The target is a prevent-host-death family protein from Stackebrandtia albiflava.

Target sequence: MIPAVTVNFSELVNKNRSTLALLDDNPGIRLHRRDGEDLVLTTVERYETHLATVSDAHRFLIALTRMKAWRKDVLEEVLPSVYPWVRFLPEPERAEFAAELADLAEAADSIGNQSALPTLVAAWRHTAEIHADPVLHRVLNREYGDDFGEVPEPGAPEAAG

Starting minibinder: MSDFFDFDSKEGLESMQRIYEILLKEYEKMKKEGVDPDDAENLEDALKLAKRIIERMKKMLEQ

Backbone model:
Amino acid sequence: MIPAVTVNFSELVNKNRSTLALLDDNPGIRLHRRDGEDLVLTTVERYETHLATVSDAHRFLIALTRMKAWRKDVLEEVLPSVYPWVRFLPEPERAEFAAELADLAEAADSIGNQSALPTLVAAWRHTAEIHADPVLHRVLNREYGDDFGEVPEPGAPEAAG
Amino acid sequence: MSDFFDFDSKEGLESMQRIYEILLKEYEKMKKEGVDPDDAENLEDALKLAKRIIERMKKMLEQ
């Protein structure tokens, strides 16, 4: 959950009624501190609902990606609906993302720590953004010469279409 | 662009509803064609979870 409104922590201390009233129109408040990490202020009920929804979303991803007979056309429709940027990934990379997502999501749910999942998703999102930016894609291919792995990017179009 | 699914937006809710409809269509095909029981169980679990997620998102957006 990313709060839409930010206030200084001192406002909570000095003007608590008006600061807390912001929760009427915002699910949470970001509290900025000069000499510490930002804090999130919300109600216990809202916090617990968010945690339950995140847990259900991880279990949802596990169920989707564990299917043995997963059909390509269903995968191609579902993943872009969850992560719109997936449309910019070439087919082999979409399949690789789905496999890595399933393995990591299951492990993260079993230990209750989901910090590794956002990192994986962010890395694939950055890869998709490179494919979506034709100027950046040309610059990176020119500077690296396509030899960053064992196999050059064979026959893949610049835009995965 | 969110690193994870956005549970607090109308756009996120609409995406989740679309996913639910896609999965429901696939489930109906599986019942008709007869497929791996493990895949059927996983899809049933996904449908239950998607429905529960959608209901929570509707509640959060109404507030």

Every structure and outcome here is a computed prediction, with no lab measurement behind it.

## Round 1

I22M+N42A probably binds more tightly than the starting design. On the binder's second helix, M22 keeps isoleucine's contact with target E77 but not with V78. On the third, A42 settles against target R66, which asparagine only grazed. A small, helix-friendly alanine may fit better, though either substitution could be responsible. This design becomes the template.

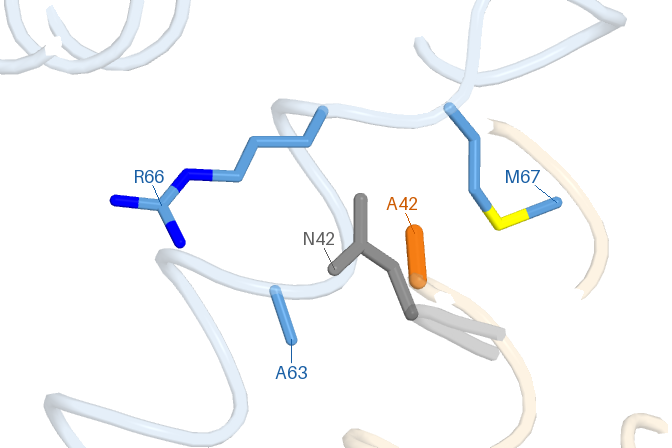
N42A near target A63, R66 and M67, with the old side chain gray, the new one orange and the target's residues blue. In every panel, a dashed line is a polar contact in that particular model; the discussion ignores those that don't recur across predictions.

## Round 2

Adding D8H+I53M+M60F leaves the predicted grip about the same. Binder H8, in a loop, gains a hydrogen bond to target H50, while M53 loses touch with target F60. The binder's new F60 trades target T49 and T53 for P27 and R46. Binder D3 also loses its salt bridge to target R125, so gains and losses may cancel. The template stays.

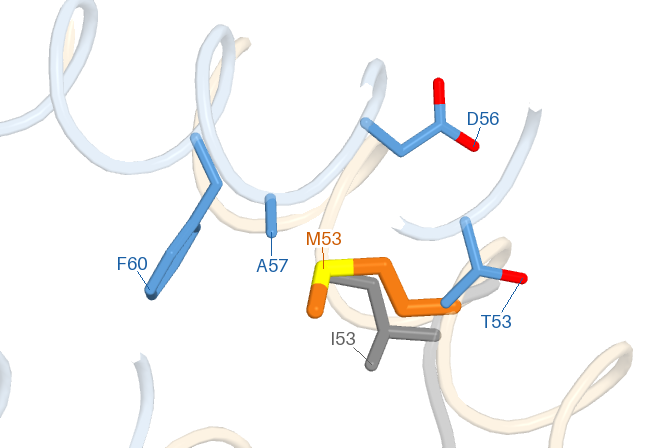
I53M beside target T53, D56, A57 and F60.

## Round 3

M60F alone is predicted to be neutral. Near the end of the binder's third helix, the ring again leaves target T49 and T53 for P27. Either hydrophobic side chain seems to serve, and methionine stays.

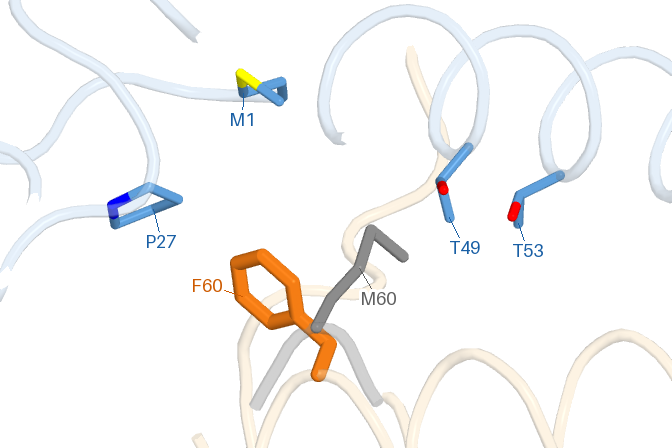
M60F with target M1, P27, T49 and T53.

## Round 4

The A46V+L49N+R52D mutant should bind far less avidly than the template and is dropped. No reliable pose emerges, so only the old contacts offer clues. Binder A46 nestled against target F60 and L64, L49 lay across D56, R59 and F60, and R52 formed a salt bridge with D56. Valine may crowd the site, asparagine removes hydrophobic surface, and aspartate could repel target D56.

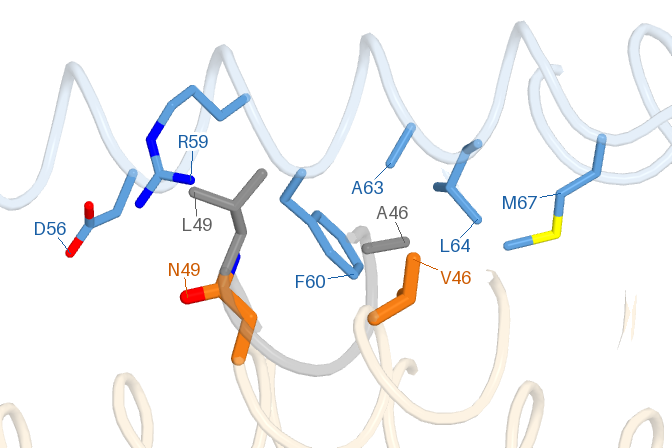
A46V+L49N with target D56, R59, F60, A63, L64 and M67.

## Round 5

With F5W+L49F+R52N, modelled binding appears unaffected, so the template stands. In the binder's first helix, W5 moves from target I2 and P84 to S81 and V82. Binder F49 still covers target R59 and F60, while N52 gives up the salt bridge to D56. That bridge looks dispensable here, perhaps because arginine also sat near the like charge of target R59.

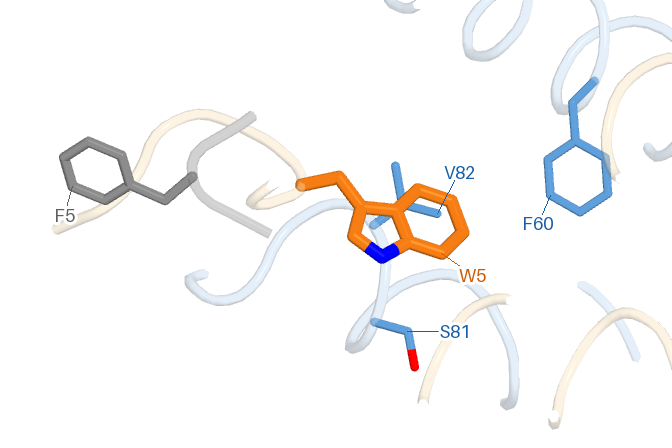
F5W near target F60, S81 and V82, with the old binder overlaid on the new pose.

## Round 6

With S2Q+F7Y, predicted affinity stays about where it was. Binder Q2 only brushes the target. Y7 keeps phenylalanine's contacts with target T53 and A57 and adds V54, with no evident benefit. Neither is kept.

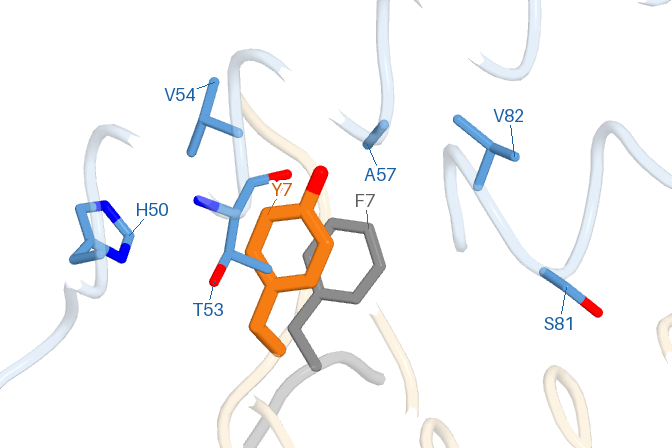
F7Y among target H50, T53, V54, A57, S81 and V82.

## Round 7

Q63N is probably indistinguishable from the template and is set aside. The binder's last residue only grazed target R46, and the shorter asparagine finds no lasting partner, so there was apparently little to lose.

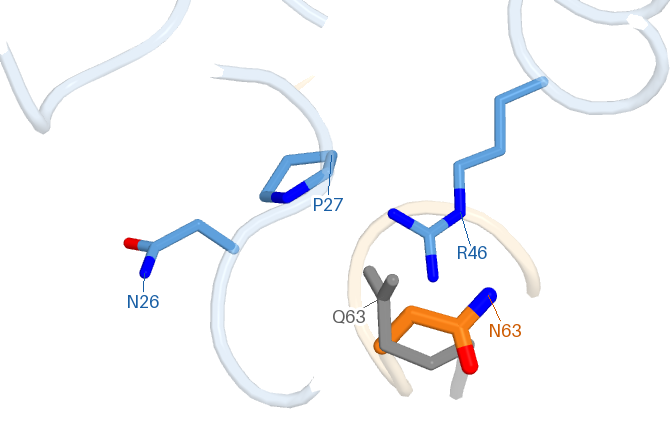
Q63N near target N26, P27 and R46.

## Round 8

S2T+L49Q greatly loosens the predicted grip and is discarded. Binder T2 makes weaker contact with target I2 than serine did. Q49 still reaches target R59 and F60, but puts a polar amide against the aromatic ring. Position 49 is the likelier cause, since designs with asparagine or glutamine there fare badly while phenylalanine is tolerated. None of these was tested alone.

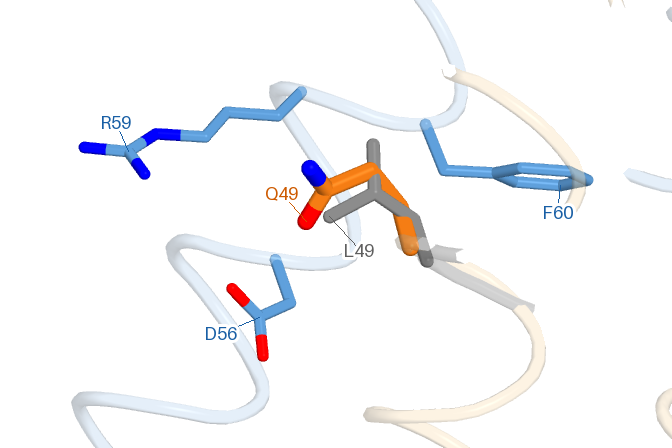
L49Q against target D56, R59 and F60.

## Round 9

F4W+F7L comes out neutral for computed binding and is not kept. Binder W4 shifts from target V54 and Y83 to M1 and H50, while L7 holds T53 and exchanges A57 for V54. The first helix seems able to rearrange around different hydrophobic side chains.

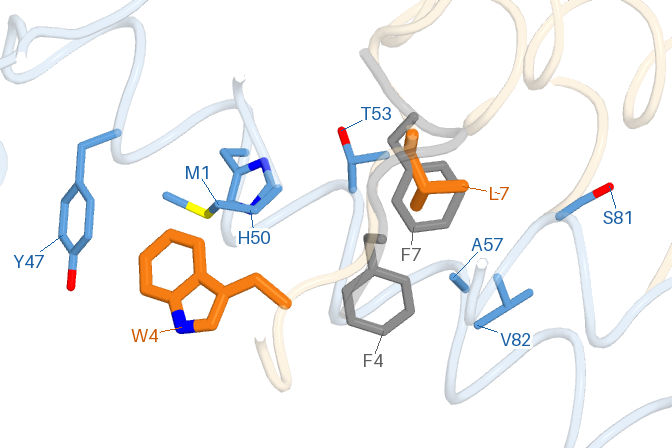
F4W+F7L near target M1, H50, T53 and A57, with the old binder overlaid on the new pose.

## Round 10

The M1Y+E26P+A50G mutant should bind less avidly, so the template holds. Binder Y1 keeps target F88 but loses W85 and a backbone hydrogen bond to E129. P26 still touches target W70 without glutamate's hydrogen bond, and G50 lacks the methyl that met target F60. Proline and glycine also tend to destabilize helices, so all three are suspects.

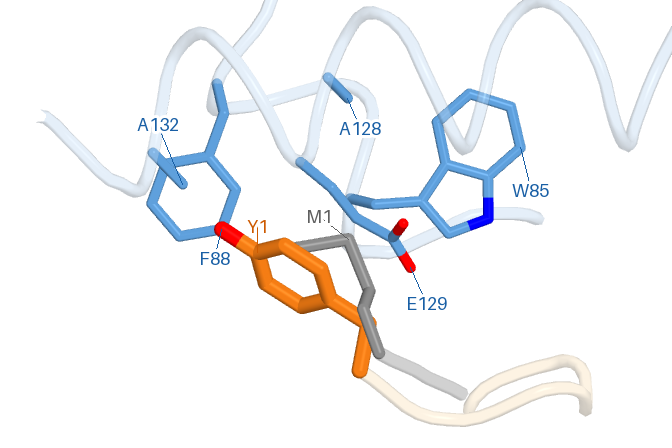
M1Y with target W85, F88, A128, E129 and A132.

## Round 11

With F5W+D6E, predicted binding appears unchanged. Binder W5 now meets target M1 and P27, unlike in round 5, and E6 moves from target P84 to Y83. Tryptophan seems to have no single preferred site, and neither substitution is retained.

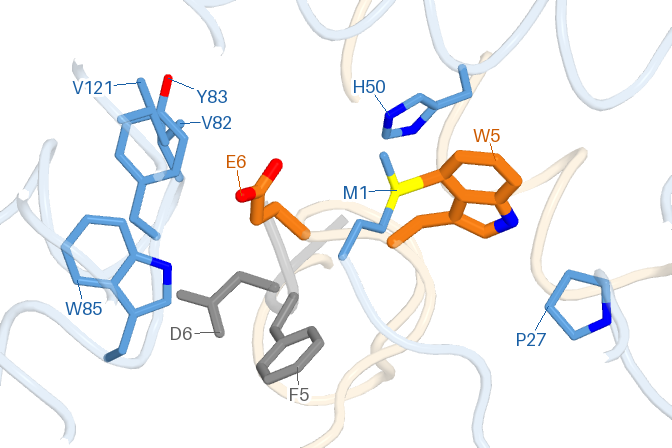
F5W+D6E near target M1, P27, V82 and Y83, with the old binder overlaid on the new pose.

## Round 12

With F5H+F7Y, computed affinity holds roughly level and the template remains. Binder H5 only skims target I2 and P84, while Y7 reaches T53, V54 and P84. Binder M1 loses target W85 and F88, and D3 loses R125. A new hydrogen bond from binder S15 to target S81 may compensate.

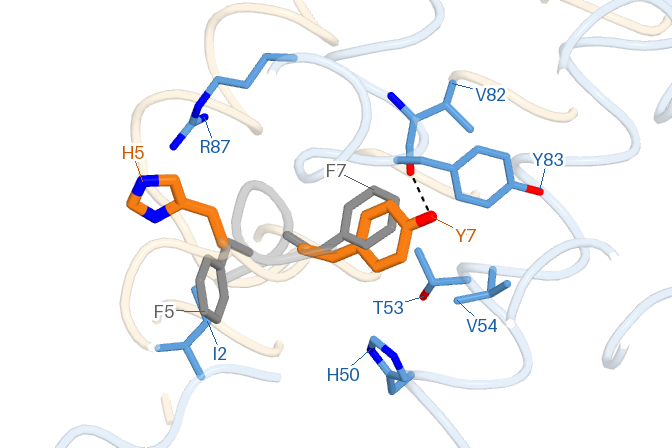
F5H+F7Y with target I2, H50, T53, V54 and Y83.

## Round 13

S2D+D8H+E26L is probably tighter than the template and replaces it. Binder D2 forms a salt bridge with target R30. H8 leaves aspartate's partner, target M1, to rest against P27 and hydrogen-bond to H50. L26 gives up a hydrogen bond to target W70 but offers its ring a nonpolar surface.

The pose shifts too, bringing binder F4 onto target P27 and F5 onto G28 and I29. Since D8H was part of a neutral combination in round 2, any benefit may depend on its neighbours.

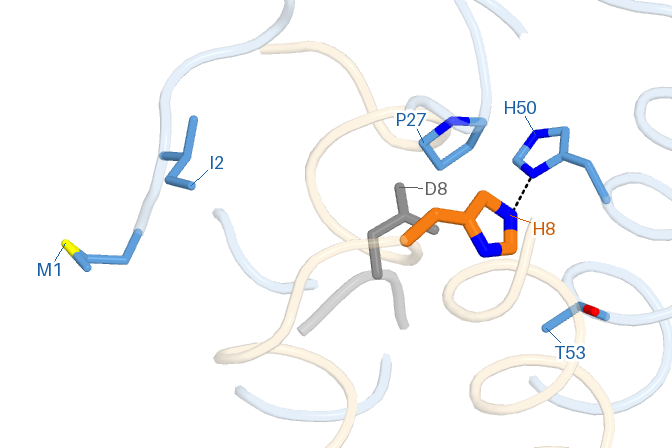
D8H with target M1, I2, P27, H50 and T53.

## Round 14

R56Q loosens the modelled grip, so arginine stays. From the binder's third helix, it lay along target T49, A52 and T53, hydrogen-bonded to the A52 backbone and formed a salt bridge with D56. Glutamine touches the same residues and hydrogen-bonds to T53 and D56, which suggests the missing charge matters. Binder D2 and D3 also lose their salt bridges.

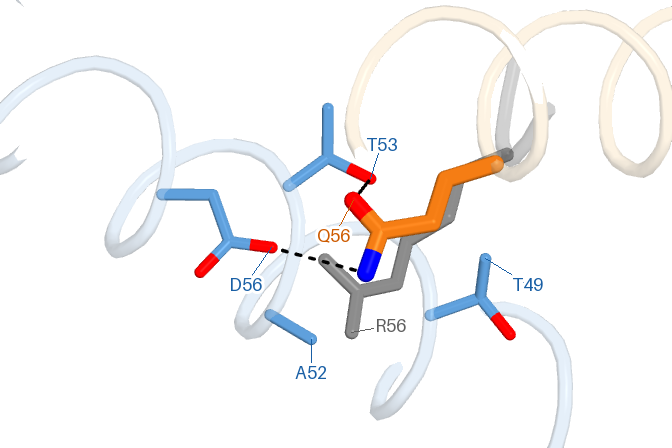
R56Q beside target T49, A52, T53 and D56.

## Round 15

H8L is predicted to destabilize binding and is rejected. Leucine cannot make histidine's hydrogen bond to target H50, and it loses P27 without finding another stable contact. This lone substitution supports a real role for the binder's histidine in this pose.

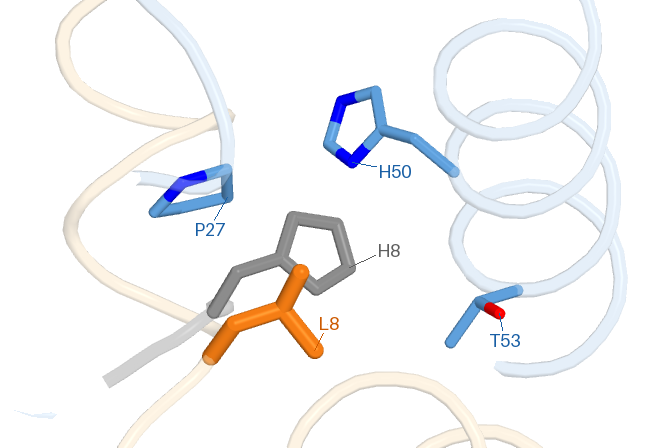
H8L near target P27, H50 and T53.

## Round 16

The K29R mutant should bind more avidly and becomes the template. On the binder's second helix, lysine hardly reached target W70, whereas arginine rests against it. The charge is unchanged, so the gain plausibly comes from arginine's flat guanidinium group, which pairs well with aromatic rings.

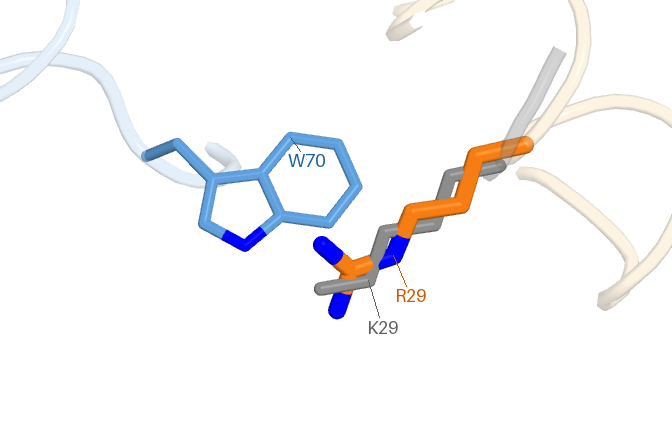
K29R beside target W70.

## Round 17

With D3E+L26Y+E41M, predicted binding appears diminished, and none is kept. Binder E3 still touches target R125 but loses the salt bridge. Y26 adds target V74 to its W70 contact, and M41 loses glutamate's faint contact with R66. Binder F4 also leaves target P27, G28 and V40, so disruption around the first helix may outweigh the added contacts.

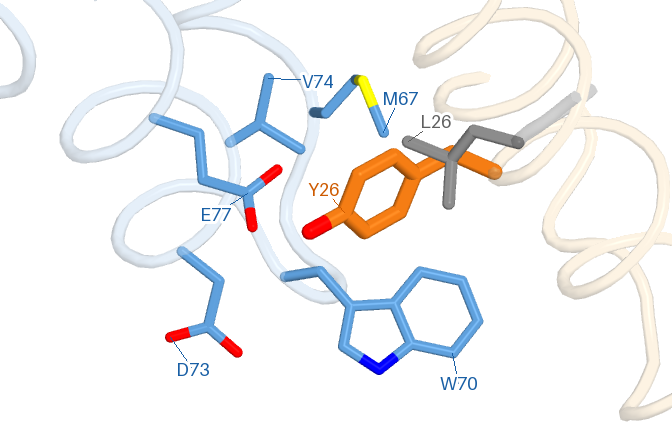
L26Y with target M67, W70, D73, V74 and E77.

## What the target wants

The best design is the round 16 template, carrying S2D+D8H+I22M+E26L+K29R+N42A. It is predicted to bind far better than the starting design, with a confidently modelled interface.

Final sequence: MDDFFDFHSKEGLESMQRIYEMLLKLYERMKKEGVDPDDAEALEDALKLAKRIIERMKKMLEQ

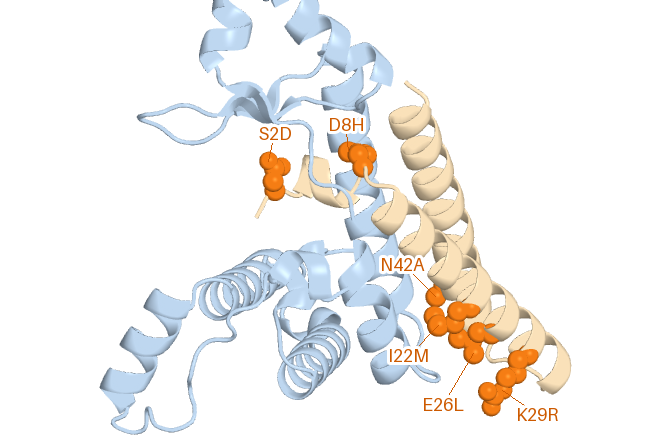
The final complex, with the target pale blue, the binder pale orange and side chains that differ from the start as orange spheres.

The predictions favor a hydrophobic core around target F60 and L64, built from binder I19, L23, A46, L49, A50 and I53. Leucine or phenylalanine works at 49, and the small alanines at 46 and 50 look worth preserving.

Around that core, they favor binder R56 opposite target D56, R29 against W70, and H8 against P27 and H50. The clearest evidence, from single substitutions, backs these three. Binder L26, M22 and A42 have support only in combination, as does D2, whose salt bridge is absent from the final model.

In the first helix, binder F4 and F5 end up against the target's surface around G28 and V40, with D3 paired to R125. Positions 4, 5 and 7 accepted other bulky side chains in the earlier pose, and 60 and 63 also look permissive.

The substitutions to avoid are glutamine at 56 and leucine at 8 and, on less direct evidence, polar residues at 49 and proline or glycine within the contacting helices.